How can a small helical protein grip a surface crowded with charge? This site on endoplasmic reticulum protein 29 from Perkinsus olseni is mostly helical, with a few nonpolar side chains scattered among lysines, arginines and glutamates. A binder must cover the greasy patches without stripping water from charges it cannot pair.

The target sequence: MTIEWKRWRVALQRLVQEYFSSDSSERRAELLKEVKASSDQYKEHDLAKFYPTILEKVSVKGEEYCAKELTRITSMLDKTKDSINEDKREEMRGKTQVLNVCKAAAEAASKSGDEL

The starting minibinder, of 86 residues: MTKEEKLKLAFKILDILEEIDLNGVSKYTILISNLASEEKRLKSEGKDSSATVRAKNEAIKELKAFLKIEDELKDIQEKIIKEIEQ

Here is the predicted structure of the unmutated complex.
């Protein structure tokens, strides 16, 4: 792996953080397009595909989506740990990394709003 | 069903949910966003937007249908996984 693939995670994480700190539906729609374009640019990286999909779910299901989905996937990983399907489990562990980024960004934005 | 069969079905549901996300939810979320932008542009130009609004409403209907199917599959998956521990 090259050091550049780590930089793509930082770029996508920053867009997710900006999404939640925005209070304009127009700006959020622009950020979704940017996340998708950035994800397509880095499509050779396994986790990039989760960023636009997860934010699209937030836009339709609400701010609580990432925390709820993280709980669901984490429970599934715990209950299937005796399974031999390690490829699928590793994919779901990767999704939890992106869901954690999303959940943390949502919490940070809510906390900043409370302070102001 | 055996434990192994339940596990295989639960992971198969994950594959179906990913397909719904990519070819249903993502597709119609993007379409709705684009149609909403076109609607705003037409209204700001004083042009008729009624066809764009109708297309947007149909896309919303499709998105809701995919979200309902997704929620039902998640409920089934959760029940299957709870039964693995029995």
């Amino acid at each position: 792996m090259t050091i550049e693939w780590k930089r793509w995670r930082v770029a996508l994480q920053r867009l997710v953080q900006e999404y939640f700190s925005s209070d304009s539906s127009e700006r959020r729609a622009e950020l979704l397009k940017e996340v998708k374009a950035s994800s397509d640019q880095y499509k050779e990286h396994d986790l990039a595909k989760f960023y636009p999909t997860i934010l699209e779910k937030v836009s339709v299901k609400g701010e609580e989506y990432c925390a709820k989905e993280l709980t669901r996937i984490t429970s599934m990983l715990d209950k299937t740990k005796d399974s031999i399907n390690e490829d699928k489990r590793e994919e779901m562990r990767g999704k939890t990394q992106v869901l954690n980024v999303c959940k943390a960004a949502a919490e940070a934005a809510s906390k900043s709003g409370d302070e102001l | 069903m055996t434990k192994e069969e339940k596990l295989k079905l639960a992971f198969k549901i994950l594959d179906i949910l990913e397909e719904i996300d990519l070819n249903g939810v993502s597709k119609y979320t993007i379409l709705i966003s684009n149609l909403a932008s076109e609607e705003k542009r037409l209204k700001s130009e004083g042009k008729d937007s009624s066809a764009t609004v109708r297309a947007k409403n149909e896309a919303i209907k499709e998105l809701k249908a995919f979200l309902k199917i997704e929620d039902e599959l998640k409920d089934i998956q959760e029940k299957i996984i709870k039964e693995i521990e029995q």

Every verdict on binding comes from scoring a predicted interface, so structures and outcomes alike are computed, not measured. Each mutation is made in the binder, and each mutant is compared with the template, the best design so far.

What happens on changing leucine 17 to tyrosine, in the binder's first helix?

Prediction: Computed binding goes down. Leu17 only grazes the target's Arg72, whereas tyrosine hydrogen bonds to target Lys57. However, binder Glu70 loses its salt bridge to target Lys61. The larger ring may disturb this charged neighborhood by more than the new bond repays, and leucine stays.

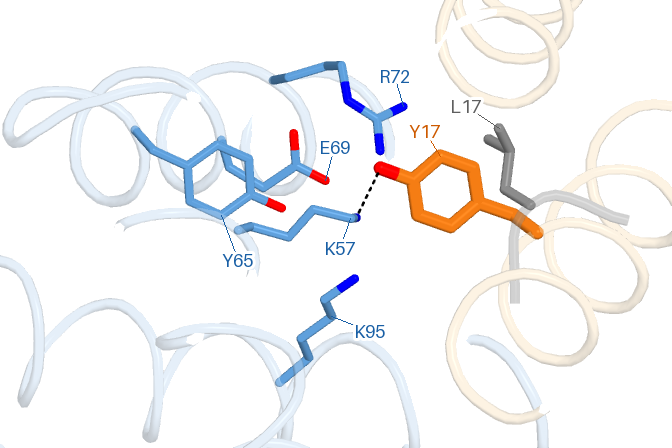
Leucine 17 to tyrosine, with the old side chain gray, the new one orange, and target residues including Lys57 and Arg72 blue. Dashes in these pictures mark polar contacts in a single prediction; the description keeps to bonds found in a majority of the models.

In the second helix, how does lysine 74 to tyrosine fare?

Prediction: This mutant is far inferior by the score. Lys74 pairs with target Glu69 and lies against Arg72, despite the positive charges of target Lys57, Lys61 and Arg72 nearby. Tyrosine keeps the packing and hydrogen bonds to Lys57, but the Glu69 bridge disappears, as does one between binder Glu18 and target Lys49. A rigid, neutral ring may fit poorly among so many charges.

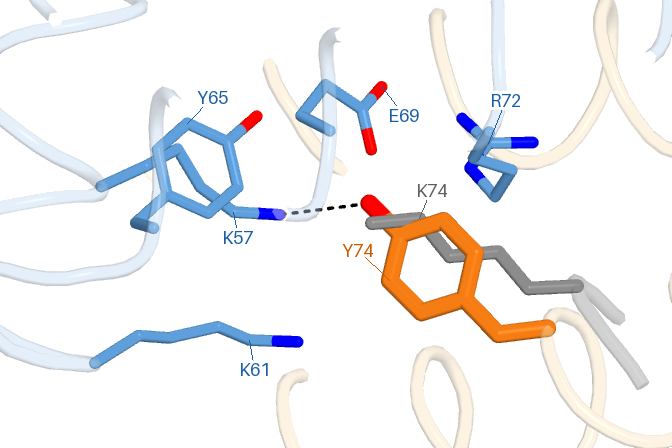
Lysine 74 to tyrosine, beside target Lys57, Glu69 and Arg72.

What is the effect of aspartate 21 to threonine, in the first helix?

Prediction: The mutation is expected to hurt badly. Asp21 forms a salt bridge with target Lys57, which neutral threonine cannot reproduce. The mutant cannot be placed reliably on the target, so its contacts are unknown, but the missing charge is a plausible cause.

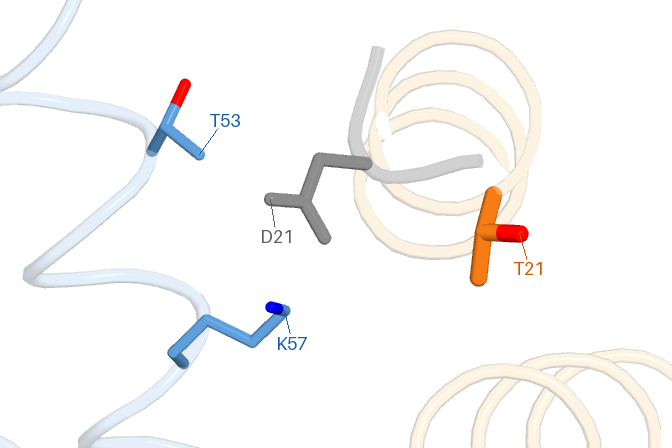
Aspartate 21 to threonine, overlaid on the template's pose, with target Thr53 and Lys57.

Near the binder's C terminus, what does glutamate 85 to methionine do?

Prediction: Computed binding holds about level. Glu85 both rests against target Lys79 and pairs with its charge, while methionine retains only the packing. That salt bridge appears dispensable, but with no gain the template stands.

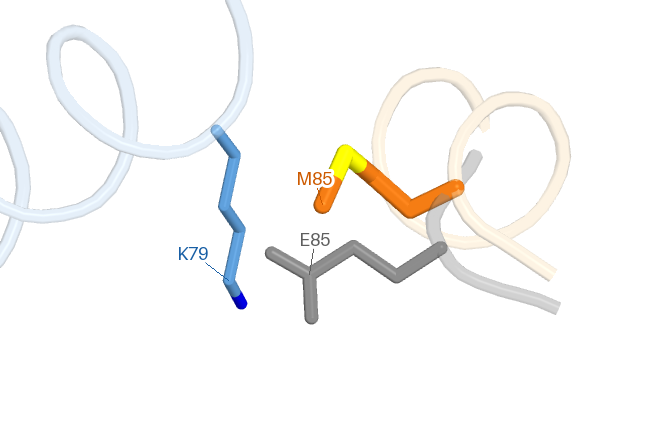
Glutamate 85 to methionine, next to target Lys79.

How does threonine 29 to valine, in the first helix, compare with the template?

Prediction: Computed binding goes up, and this mutant becomes the template. Both side chains lean on target Glu56, but valine has a methyl in place of the hydroxyl, which may better suit the carbon stem of that glutamate. Elsewhere, binder Leu67 gains contact with target Lys57, while binder Glu70 gives up its bridge to target Lys61.

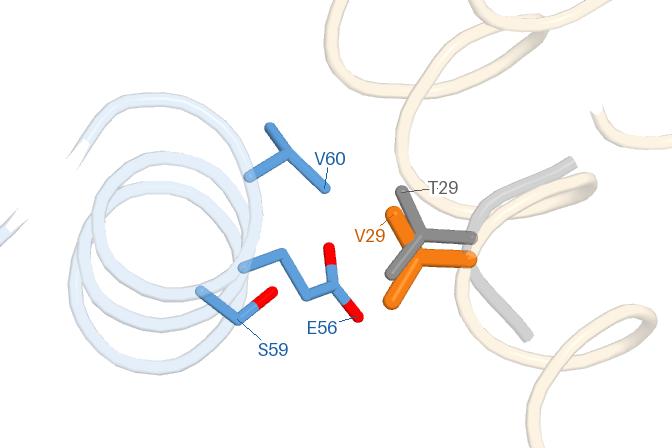
Threonine 29 to valine, with target Glu56, Ser59 and Val60.

With Val29 in place, what follows from aspartate 21 to alanine?

Prediction: Computed binding drops steeply. Alanine removes the carboxylate that pairs with target Lys57, and again no trustworthy arrangement of the complex emerges. Since a polar and a nonpolar replacement both fare so poorly, the negative charge is probably what matters.

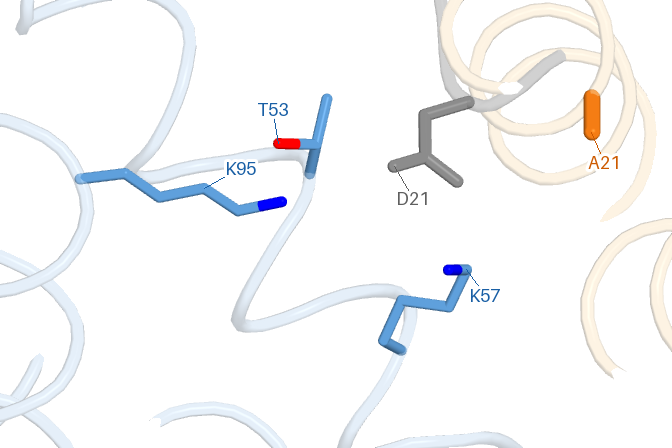
Aspartate 21 to alanine, superimposed on the template's pose, with target Thr53, Lys57 and Lys95.

Early in the first helix, what comes of phenylalanine 11 to isoleucine?

Prediction: The two are about equal by the score, and phenylalanine stays. Its ring spreads across target Thr80, Ser83, Asn85, Lys88 and Arg89, whereas isoleucine touches Thr80, Ser83 and Ile84. Binder Ala10 and Gln77 gain contact with target Met76, perhaps offsetting the smaller footprint and a lost bridge between binder Lys3 and target Asp82.

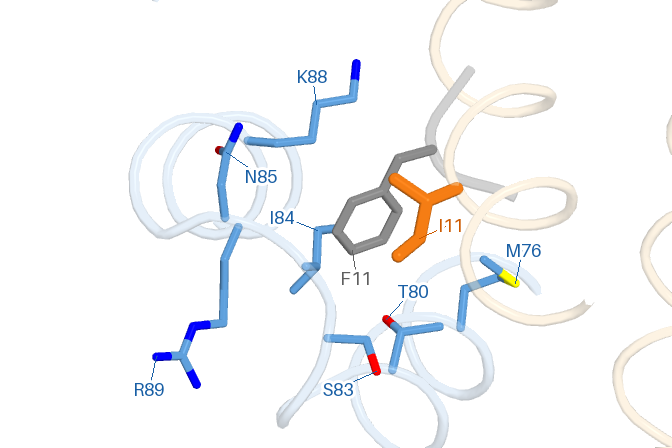
Phenylalanine 11 to isoleucine, among target residues including Thr80, Ser83, Ile84 and Lys88.

What does leucine 63 to phenylalanine do in the second helix?

Prediction: It is expected to hurt a great deal. Leu63 just brushes target Val60, and the ring makes fuller contact. Binder Asp21 and Ser26 gain polar links to target Lys95 and Lys36, respectively, while binder Leu67 loses contact with target Lys57. The contacts do not explain so large a fall, though added bulk might shift how the helices sit.

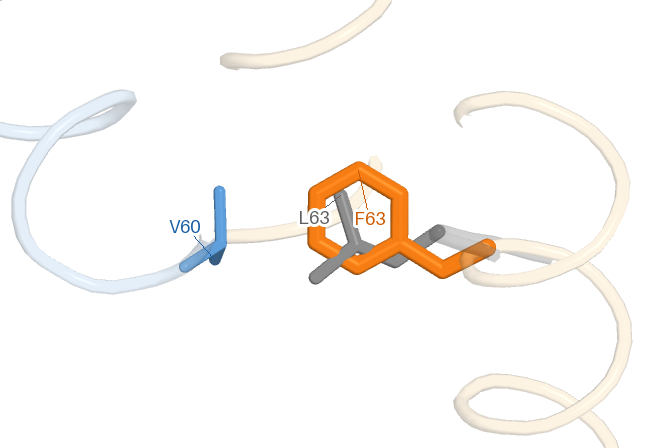
Leucine 63 to phenylalanine, beside target Val60.

One position earlier, how does glutamate 62 to isoleucine turn out?

Prediction: Computed binding is essentially unchanged. Neither side chain makes lasting contact with the target, which probably explains why losing the charge matters so little.

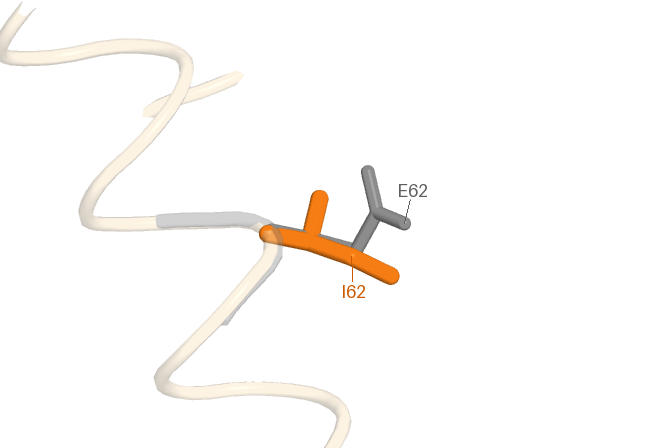
Glutamate 62 to isoleucine, with no target residue near enough to draw.

Back in the first helix, what results from isoleucine 30 to histidine?

Prediction: The mutant is superior by the score and takes over as the template. Whereas Ile30 only skims target Lys36 and Glu56, histidine settles against target Leu32, Lys33 and Lys36 and hydrogen bonds to Glu56. Its ring offers both a flat face and polar nitrogens, a combination that seems to suit this mixed surface.

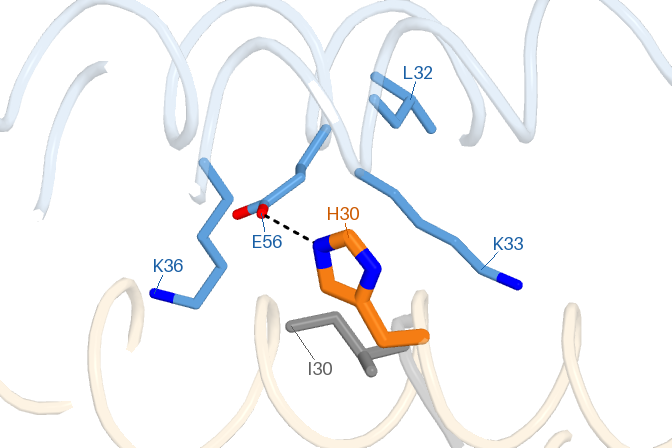
Isoleucine 30 to histidine, with target Leu32, Lys33, Lys36 and Glu56.

On a template carrying Val29 and His30, what about isoleucine 81 to leucine?

Prediction: It is expected neither to help nor to hurt. Late in the second helix, either isomer lies against target Met76 and Lys79, suggesting that the exact branching matters little. Isoleucine is retained.

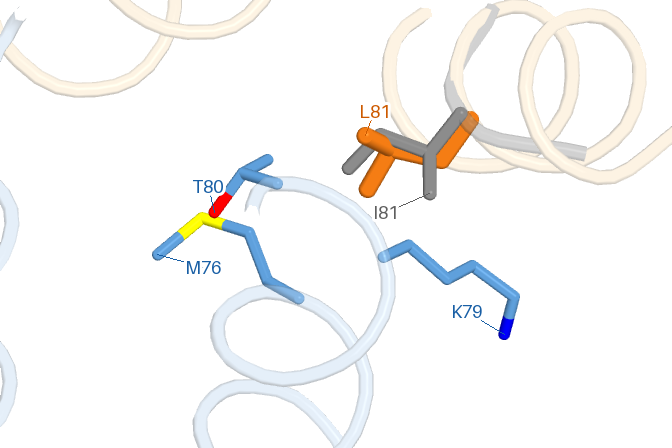
Isoleucine 81 to leucine, near target Met76, Lys79 and Thr80.

How does the design respond to aspartate 15 to tryptophan, in the first helix?

Prediction: Computed binding scarcely moves, so aspartate remains. Its salt bridge to target Lys88 gives way to packing against the same residue. Lysine has a hydrocarbon stem as well as a charged tip, and here the two ways of engaging it may be worth about the same.

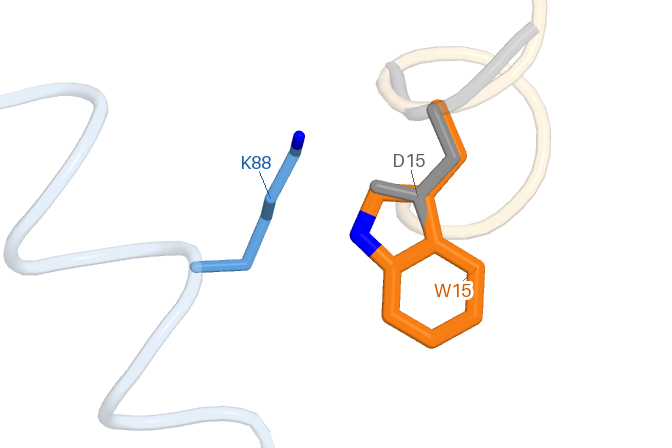
Aspartate 15 to tryptophan, alongside target Lys88.

What if the mutation is lysine 74 to glutamate, reversing a charge?

Prediction: By the score it is roughly a tie, and lysine stays. Glutamate forms a salt bridge with target Arg72 and still lies against it, but now faces the like charge of target Glu69. Binder Val25 also loses contact with target Lys57. Either charge can find a partner here, which may be why glutamate is tolerated and tyrosine is not.

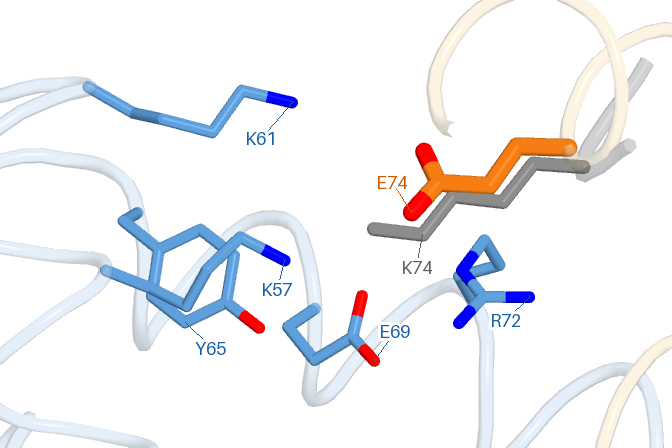
Lysine 74 to glutamate, among target Lys57, Lys61, Glu69 and Arg72.

Further along the first helix, what does asparagine 34 to tryptophan bring?

Prediction: Little changes in computed binding. Asn34 hydrogen bonds to target Lys33, while tryptophan finds no consistent partner. That bond seems to contribute little, and the template is kept.

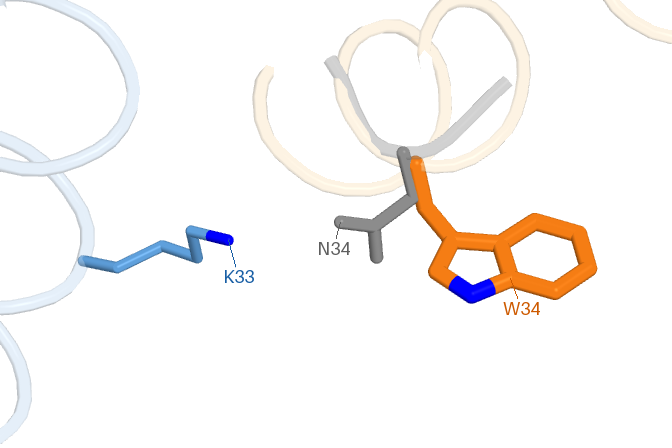
Asparagine 34 to tryptophan, with target Lys33.

Returning to the C terminus, how does glutamate 85 to tyrosine compare?

Prediction: The mutant is on a par with the template by the score and is not adopted. Tyrosine trades the salt bridge with target Lys79 for hydrogen bonds to that residue's backbone and to target Asp82, and it covers Lys79 and Thr80. Binder Lys3 meanwhile stops packing against Asp82. The gains and losses may simply cancel.

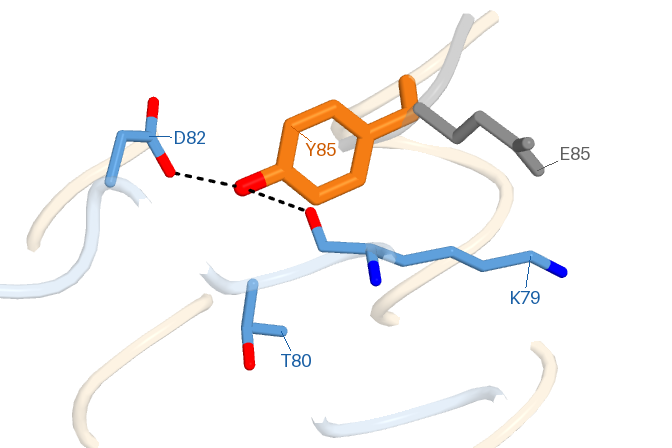
Glutamate 85 to tyrosine, beside target Lys79, Thr80 and Asp82.

Midway along the first helix, what is the outcome of valine 25 to proline?

Prediction: Computed binding goes down. Both residues touch target Lys57, and the mutant even adds salt bridges from binder Asp21 and Glu70 to target Lys95 and Lys61, respectively. The contacts do not account for the decline. Proline lacks a backbone amide hydrogen and may distort the helix.

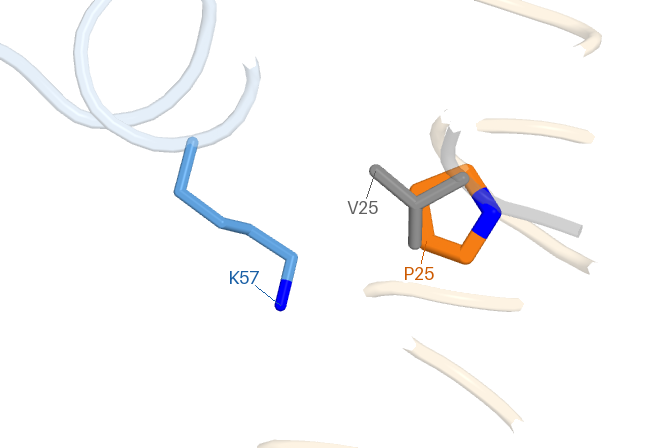
Valine 25 to proline, next to target Lys57.

What happens with valine 29 to arginine?

Prediction: This mutation is expected to hurt severely. Arginine keeps valine's contact with target Glu56 and adds a salt bridge to it, but binder His30 loses its packing against target Leu32 and Lys33, as does binder Lys3 against target Asp82. The long side chain probably crowds its neighbor. With valine ahead of both threonine and arginine, the position seems to prefer something compact and nonpolar.

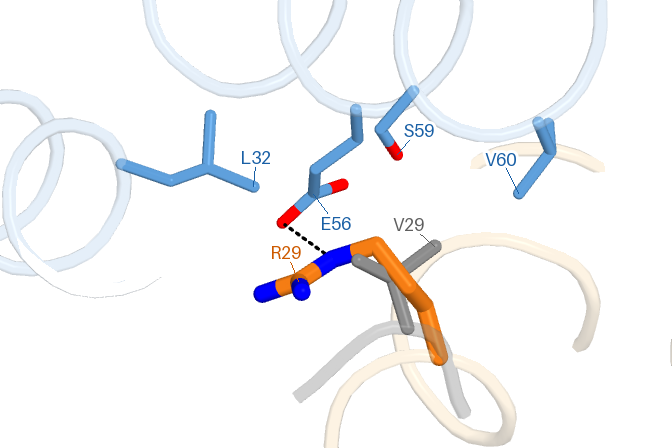
Valine 29 to arginine, with target Leu32, Glu56, Ser59 and Val60.

The best design carries threonine 29 to valine and isoleucine 30 to histidine. It is far superior to the start by the score, and its interface is predicted with confidence.

Its sequence: MTKEEKLKLAFKILDILEEIDLNGVSKYVHLISNLASEEKRLKSEGKDSSATVRAKNEAIKELKAFLKIEDELKDIQEKIIKEIEQ

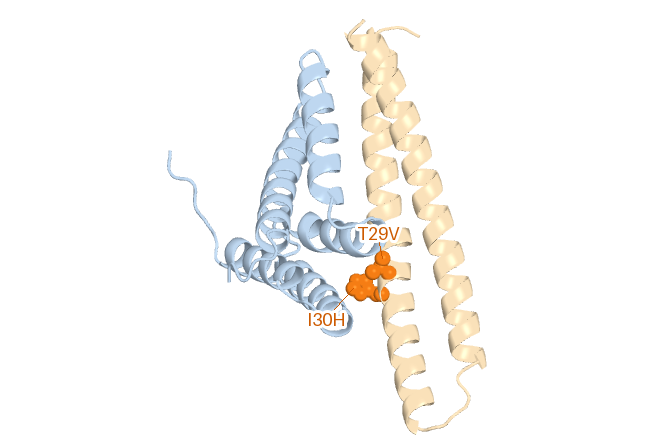
The final complex, with the target pale blue, the binder pale orange, and binder Val29 and His30 as orange spheres.

The predictions favor a binder with a negative charge at position 21, facing target Lys57, a compact nonpolar residue at 29 against target Glu56, and histidine at 30, which hydrogen bonds to that glutamate while covering target Leu32, Lys33 and Lys36. Position 74 accepts a flexible side chain of either charge near target Glu69 and Arg72.

Nonpolar contacts complete the modelled interface. Binder Leu7 and Phe11 meet the target loop around Thr80 and Ser83, binder Leu14 and Ile81 meet target Met76, and binder Leu67 meets target Val60. Of these, only 11 and 81 are tested, and each accepts another hydrophobic residue. Binder positions 15, 34, 62 and 85 also tolerate the replacements tried.

The predictions argue against a neutral residue at 21, proline at 25, arginine at 29, and bulky aromatic rings at 17, 63 and 74, even where such a mutation adds a hydrogen bond or salt bridge.